Nanobody design against UPF0102 protein DEP13_01820

The target was UPF0102 protein DEP13_01820, from Gammaproteobacteria.

Target sequence: MLKAQLGKLAEREATRYLESQGLRMFVSNFSCKFGEIDLIMTANAQTLVFVEVRSRCEQVYGSALDTVTAGKQAKLKRTAELFLLARPRYQHFNCRFDVVGIQTNSKHPERITWIRNAV

Starting nanobody, numbered sequentially along the chain: EVQLVESGGGLVQPGGSLRLSCAASGFDLSRSASSWVRQAPGKGLEWVSYITIFDVLTNYADSVKGRFTISRDNSKNTLYLQMNSLRAEDTASYYCARGGSNIEYLSVWGQGTLVTVSS

Every structure and binding outcome here was predicted by computation, and none was measured.

1. R31N with V56M was level with the starting design by the score. In the binder's CDR1, N31 kept the backbone hydrogen bond to target C95 but lost the arginine's bond to target N117. In CDR2, V56 had only grazed target E81, whereas M56 lay against both E81 and R78. The loss and gain may have cancelled, or neither mattered much. The starting design remained the incumbent.

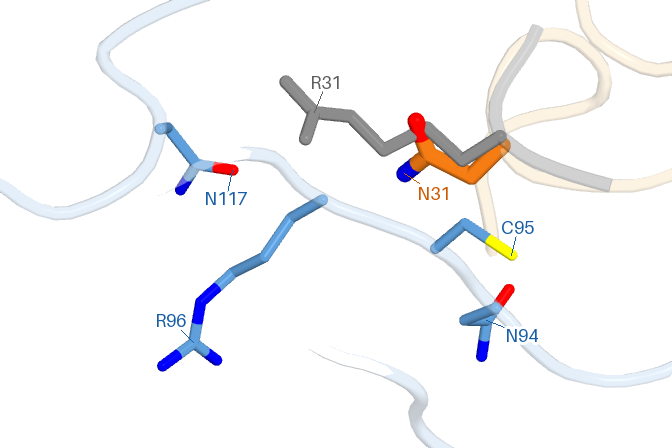
R31N near target N94, C95, R96 and N117, with the old side chain gray, the new one orange and target residues blue. Throughout, dashed lines are the polar contacts of just the one model drawn; the discussion ignores those that don't recur across predictions.

2. The CDR2 pair I53V and V56A was superior by the score. The smaller V53 kept contact with target C95 but gave up target L84, and A56 made no lasting contact. Between them, binder F54 gained packing against C95 and a backbone hydrogen bond to target E81. Trimming its neighbors may have let F54 settle more closely, though neither mutation could be credited alone. This variant became the incumbent.

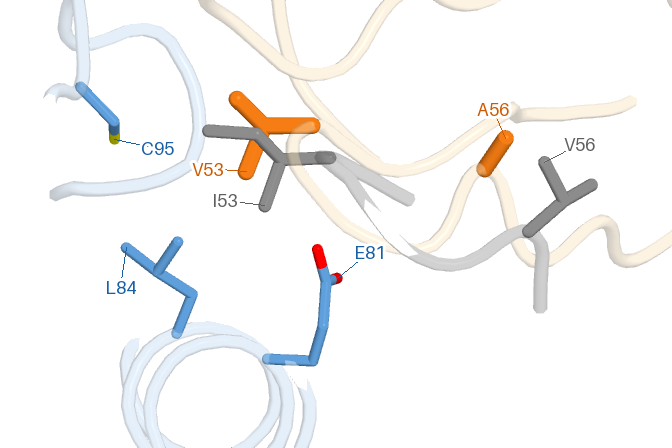
I53V and V56A with target E81, L84 and C95.

3. Combining G99N and S107R in CDR3 gave a far inferior score, and no reliable binding pose was predicted. Binder G99 had lightly touched target Q91 and H92, while S107 had packed against H92 and hydrogen-bonded to it. A long, charged arginine may not have fitted the serine's place, or the loop may have needed glycine's flexibility. Both mutations were dropped.

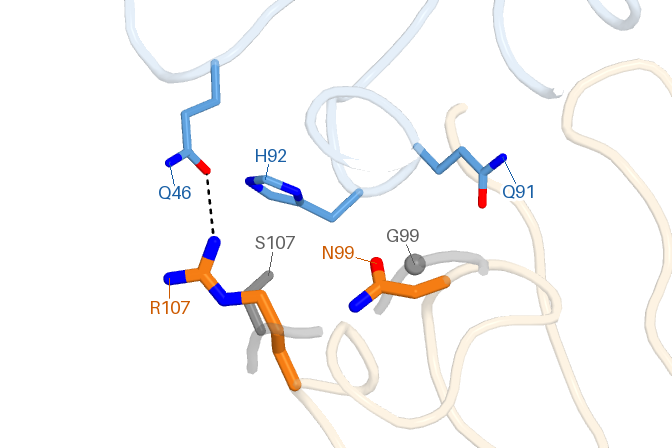
S107R and G99N with target Q46, Q91 and H92.

4. A33L, alone in CDR1, proved superior to the incumbent. The alanine had made a backbone hydrogen bond with target Q91. Leucine preserved it and added side-chain packing against Q91 and target L84. The gain could be assigned to this one mutation, and probably came from covering a hydrophobic part of the target helix that alanine was too short to reach. L33 was carried forward.

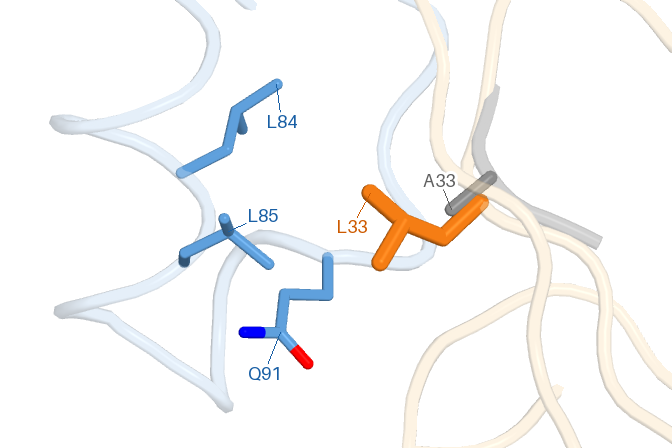
A33L with target L84, L85 and Q91.

5. With F54D and G100L, the variant was far inferior by the score and was discarded. No dependable pose emerged. Binder F54 had sat among target F50, K77, A80, E81, L84 and F97, in a largely nonpolar pocket between helix and strands. Aspartate would leave that space underfilled and put a negative charge beside E81. This seemed the likelier cause, although replacing binder G100, which only brushed target Q91, could also have disturbed CDR3.

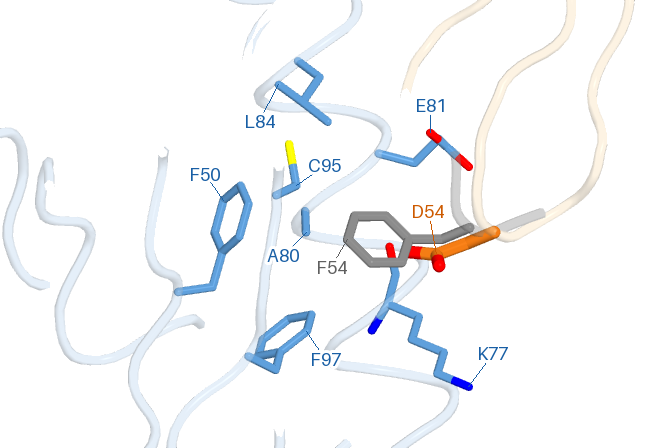
F54D overlaid on the earlier design's pose, with target F50, K77, A80, E81, L84, C95 and F97.

6. N102I left the score essentially unchanged. This CDR3 position went from slight contact with target P88 to packing against it. Isoleucine is a reasonable partner for a proline ring, but the added contact brought no evident benefit, and the incumbent stayed.

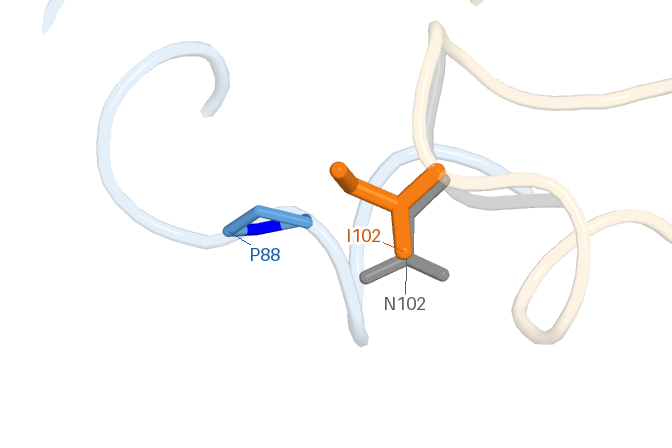
N102I beside target P88.

7. S101T together with N102I also tied with the incumbent. Binder I102 again rested on target P88, and T101 touched target Q91 as faintly as the serine had. Set beside the previous variant, this suggested that an extra methyl group at 101 made little difference. Neither mutation was kept.

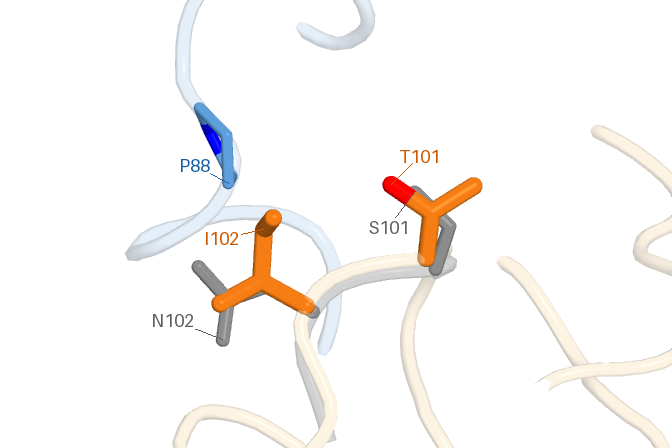
N102I and S101T with target P88.

8. The score for R98T with S101L was far inferior, and the binder could not be placed with confidence. At the base of CDR3, R98 had hydrogen-bonded to target Q46 and to the backbone of target H92, and had packed against H92 as well. Threonine probably lacked the reach to do the same. Binder S101 had offered little contact to lose, but leucine there could not be ruled out as a cause. The incumbent was retained.

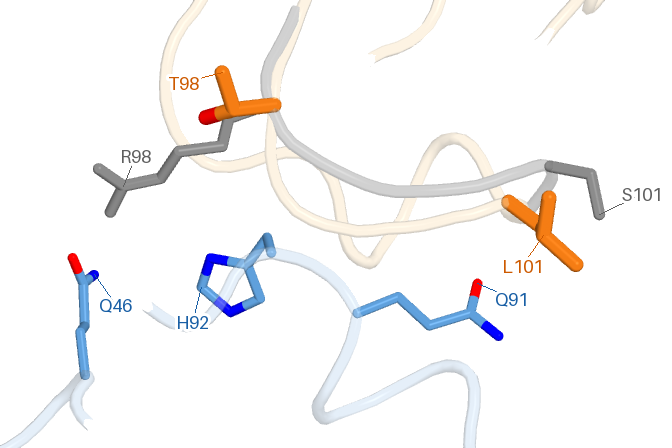
R98T and S101L overlaid on the earlier design's pose, with target Q46, Q91 and H92.

9. R98S and Y105H together were far inferior by the score and were rejected. Again there was no trustworthy pose. Serine removed the long side chain that had linked the binder to target Q46 and H92, while histidine offered a smaller, more polar ring where Y105 had covered target P88 and R89. Two such results with short residues at 98 pointed toward a need for the arginine, without isolating it.

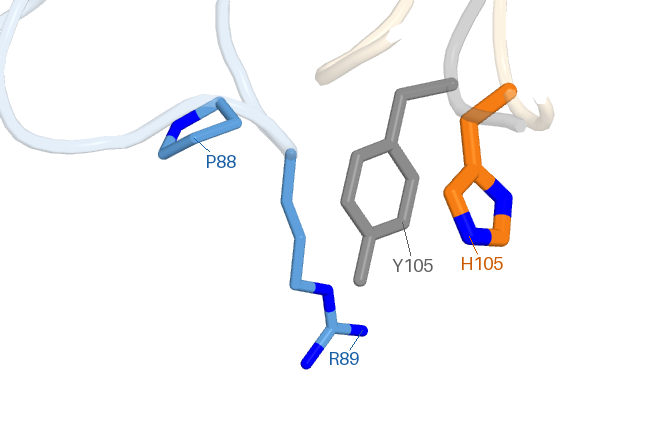
Y105H overlaid on the earlier design's pose, with target P88 and R89.

10. Pairing F54N with G99L produced a far inferior variant with no credible pose, so the incumbent stood. Unlike aspartate, asparagine brought no charge to the pocket lined by target F50, L84 and F97, so the missing aromatic bulk was a plausible common cause. However, both F54 variants also replaced a CDR3 glycine, here the one next to target Q91 and H92.

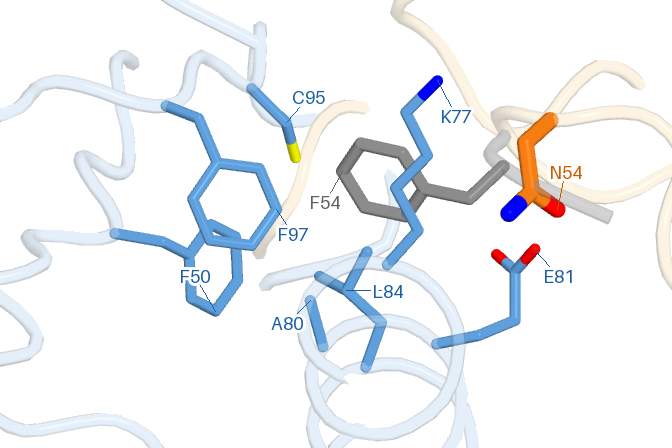
F54N overlaid on the earlier design's pose, with target F50, K77, A80, E81, L84, C95 and F97.

11. L29I with D55L was superior by the score. Binder position 29, in CDR1, made no stable target contact before or after. In CDR2, D55 had formed a salt bridge with target R78 but also sat close to the like charge of target E81. Leucine gave up the bridge, removed the repulsion, kept the backbone hydrogen bond to E81 and packed against target K77, R78 and E81. The carbon stems of charged residues can serve as a hydrophobic surface, which may explain the gain, though an indirect effect of I29 remained possible. Both mutations entered the incumbent.

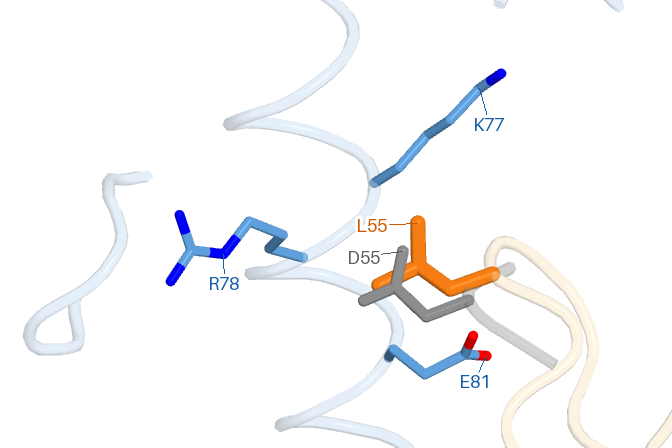
D55L with target K77, R78 and E81.

12. L33A plus V53S came out inferior and was not adopted. Binder A33 held on to target Q91 but no longer reached target L84. S53 merely grazed target E81, where valine had made a backbone hydrogen bond to E81 and, in this incumbent, packed against L84. Binder S32 also lost contact with target H92, as did binder Y50 with target L85. Withdrawing two hydrophobic side chains from L84 probably loosened the surrounding interface.

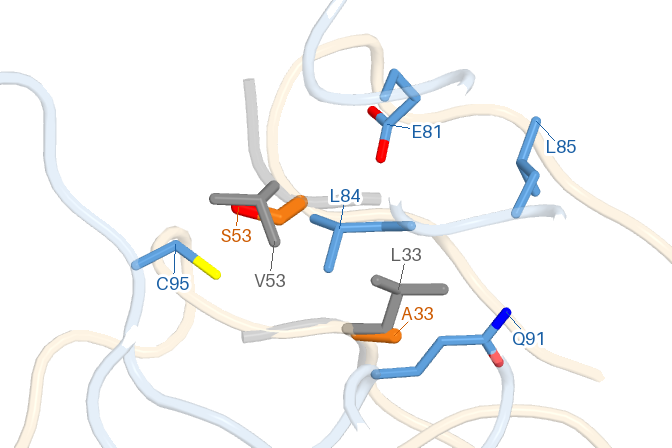
L33A and V53S with target E81, L84, L85, Q91 and C95.

13. By the score, S32D with G99S was far inferior, and no convincing pose was found. Binder S32 had packed against target H92, which binder G99 also touched lightly. Aspartate may have been too large or too charged for that spot. Alternatively, even serine may have been too much at 99, since all three replacements of this glycine had accompanied a lost pose. The incumbent was unchanged.

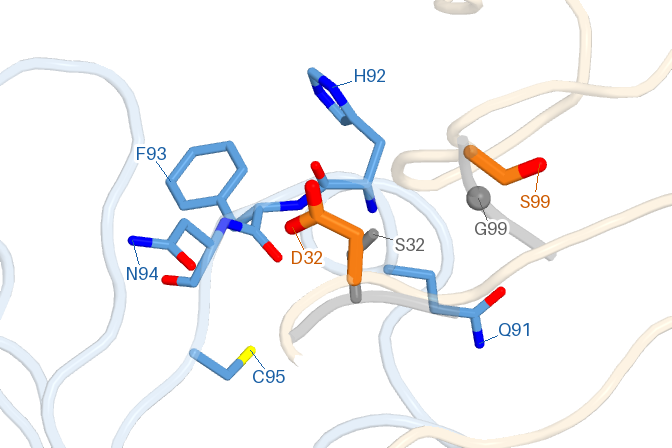
S32D and G99S overlaid on the earlier design's pose, with target Q91, H92, F93, N94 and C95.

14. Y105F was neither superior nor inferior by the score. Phenylalanine in CDR3 packed against target P88 and R89 just as tyrosine had, suggesting that the ring provided the contact and the hydroxyl was dispensable. The incumbent kept Y105.

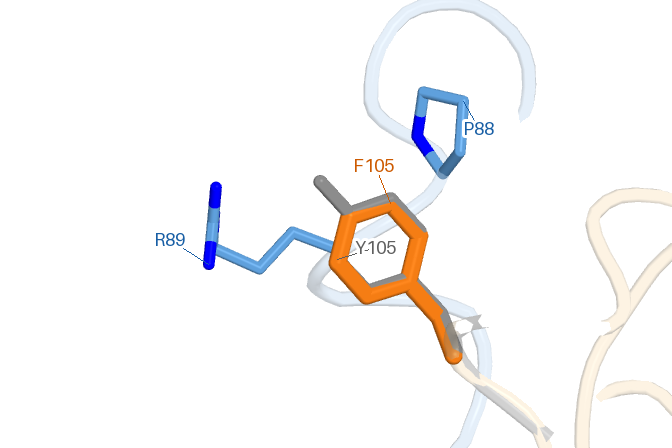
Y105F with target P88 and R89.

15. On its own, V53Y was far inferior to the incumbent. The tyrosine kept the backbone hydrogen bond to target E81, packed against target E81, L84 and C95, and bonded to the backbone of target Q91. Binder R31 also gained a bond to the backbone of target V119. But binder L33 lost its L84 packing and its backbone bond with Q91, and binder S32 lost target H92. The large ring apparently made its contacts by displacing CDR1, and V53 was retained.

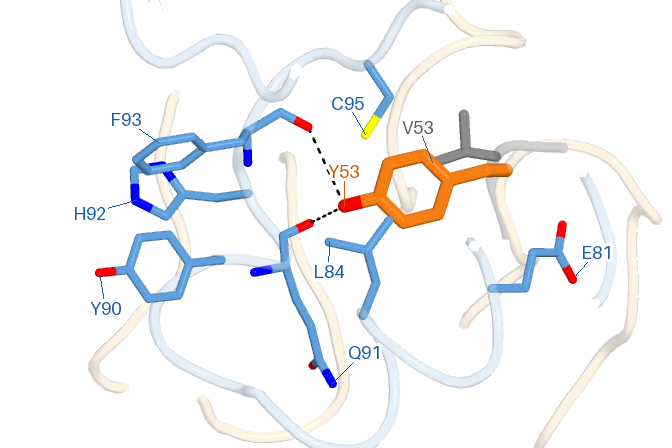
V53Y with target E81, L84, Y90, Q91, H92, F93 and C95.

16. The variant carrying V53P and L55D scored as inferior and was set aside. Binder P53 still touched target L84, but the backbone hydrogen bond to target E81 disappeared, as expected for a residue with no amide hydrogen. D55 lost the leucine's packing on target K77 and R78 and put a like charge back beside E81, without recovering the salt bridge. Binder F54 also slipped off L84, and binder S32 off target H92. Either mutation could have been responsible.

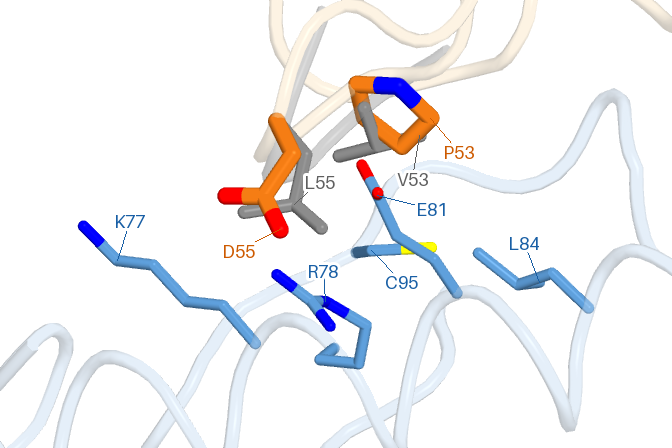
L55D and V53P with target K77, R78, E81, L84 and C95.

17. T52K combined with Y105S was far inferior by the score. In CDR2, lysine packed against target E81 and L85 but lost the threonine's hydrogen bond to E81 and formed no salt bridge, despite the opposite charge. In CDR3, serine kept target P88 but lost target R89. Binder G100 gained a backbone bond to target Q91, while binder F54 lost target L84. Both loops seemed to fit less well, and the incumbent remained.

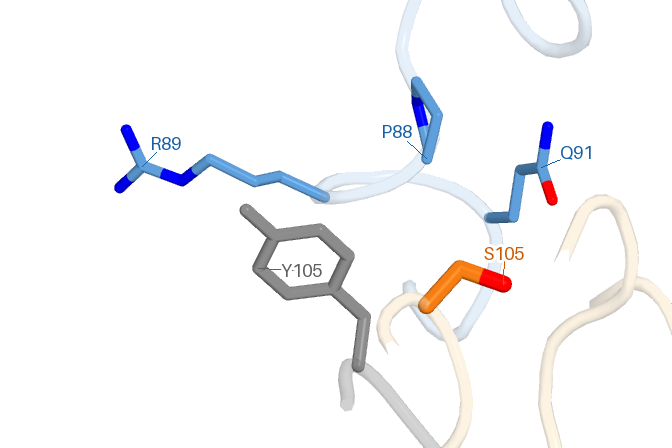
Y105S with target P88, R89 and Q91.

18. For L33N with L55E, the score was far inferior. Binder N33 bonded to the backbone of target Q91, but the leucine's packing and backbone-to-backbone bond were gone. Binder E55 still lay along target K77, R78 and E81, now with a like charge near E81. Binder V53 gained target C95 but lost its bond to E81, and the binder's S32 and Y50 lost target H92 and L85, respectively. Both sites appeared to prefer nonpolar residues, though their shares of the decline were unknown. Neither mutation was kept.

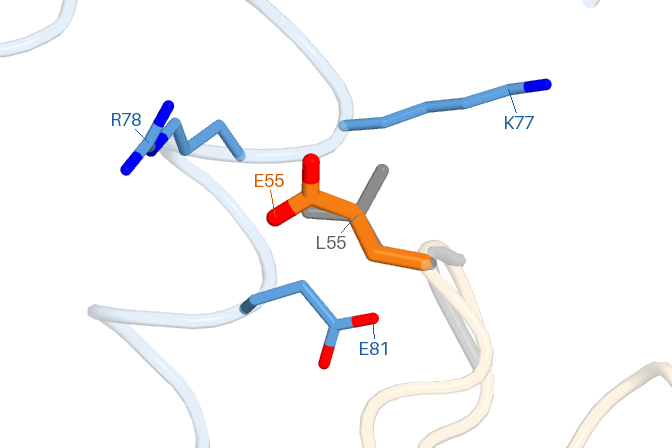
L55E with target K77, R78 and E81.

19. G100H and Y105W yielded a variant far inferior by the score, which left the incumbent in place. Binder H100 packed against target Q91, and W105 kept target P88 and R89 while adding a backbone hydrogen bond to target H92. Meanwhile binder S107 lost its bond to H92, and binder L33 lost target L84. The added bulk in CDR3 may have shifted the binder, although the contacts did not fully explain so large a drop.

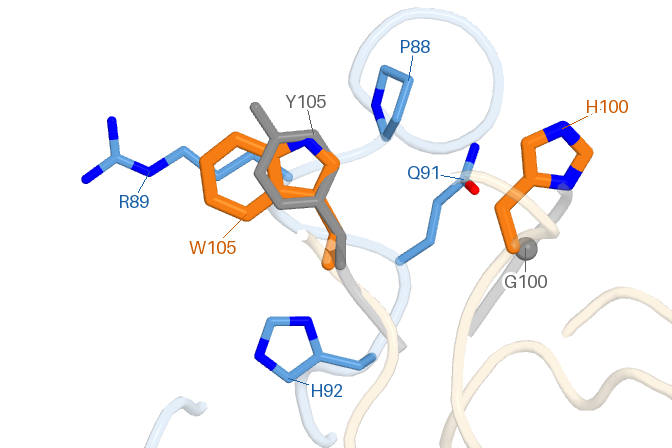
Y105W and G100H with target P88, R89, Q91 and H92.

The best design overall was variant 11, which carried L29I, A33L, I53V, D55L and V56A. It was far superior to the starting design by the score, and its interface was predicted with confidence.

Final sequence: EVQLVESGGGLVQPGGSLRLSCAASGFDISRSLSSWVRQAPGKGLEWVSYITVFLALTNYADSVKGRFTISRDNSKNTLYLQMNSLRAEDTASYYCARGGSNIEYLSVWGQGTLVTVSS

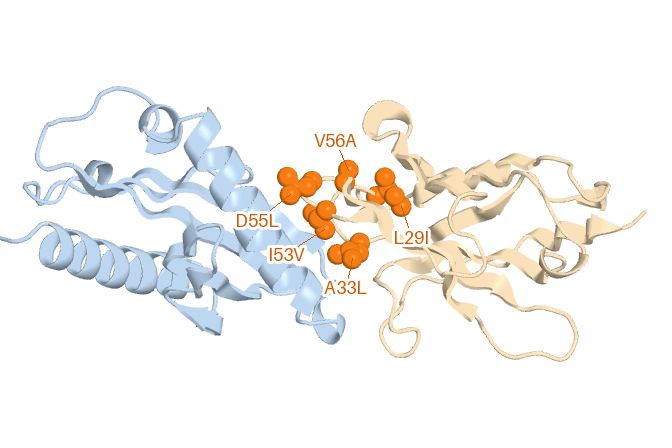
The whole final complex, with the target pale blue, the binder pale orange and side chains that differ from the start as orange spheres.

The predictions favored a binder that covered the target helix from K77 to L85 with mostly nonpolar side chains. That meant an aromatic F54 in the pocket toward target F50, C95 and F97, leucine at 33 and a compact valine at 53 against target L84, leucine at 55 along target K77 and R78, and Y50 on target L85. Target E81 was best met by neutral hydrogen-bond donors, namely binder T52 and the backbone of 53 to 55. Backbone bonds from binder 31 and 33 to target C95 and Q91 held CDR1. The binder's S32, long R98 and small S107 surrounded target H92, and either tyrosine or phenylalanine at 105 suited target P88 and R89.

The clearest thing to avoid was a bulky ring at binder 53. Variants with acidic residues at 32, 54 or 55, polar residues at 33 or 54, lysine at 52, short residues at 98, or replacements for G99 or G100 were also disfavored, though that evidence came entirely from paired mutations. Extra packing at 56 or 102 brought no evident predicted gain, and new contacts were a poor trade when they pulled L33 away from target L84.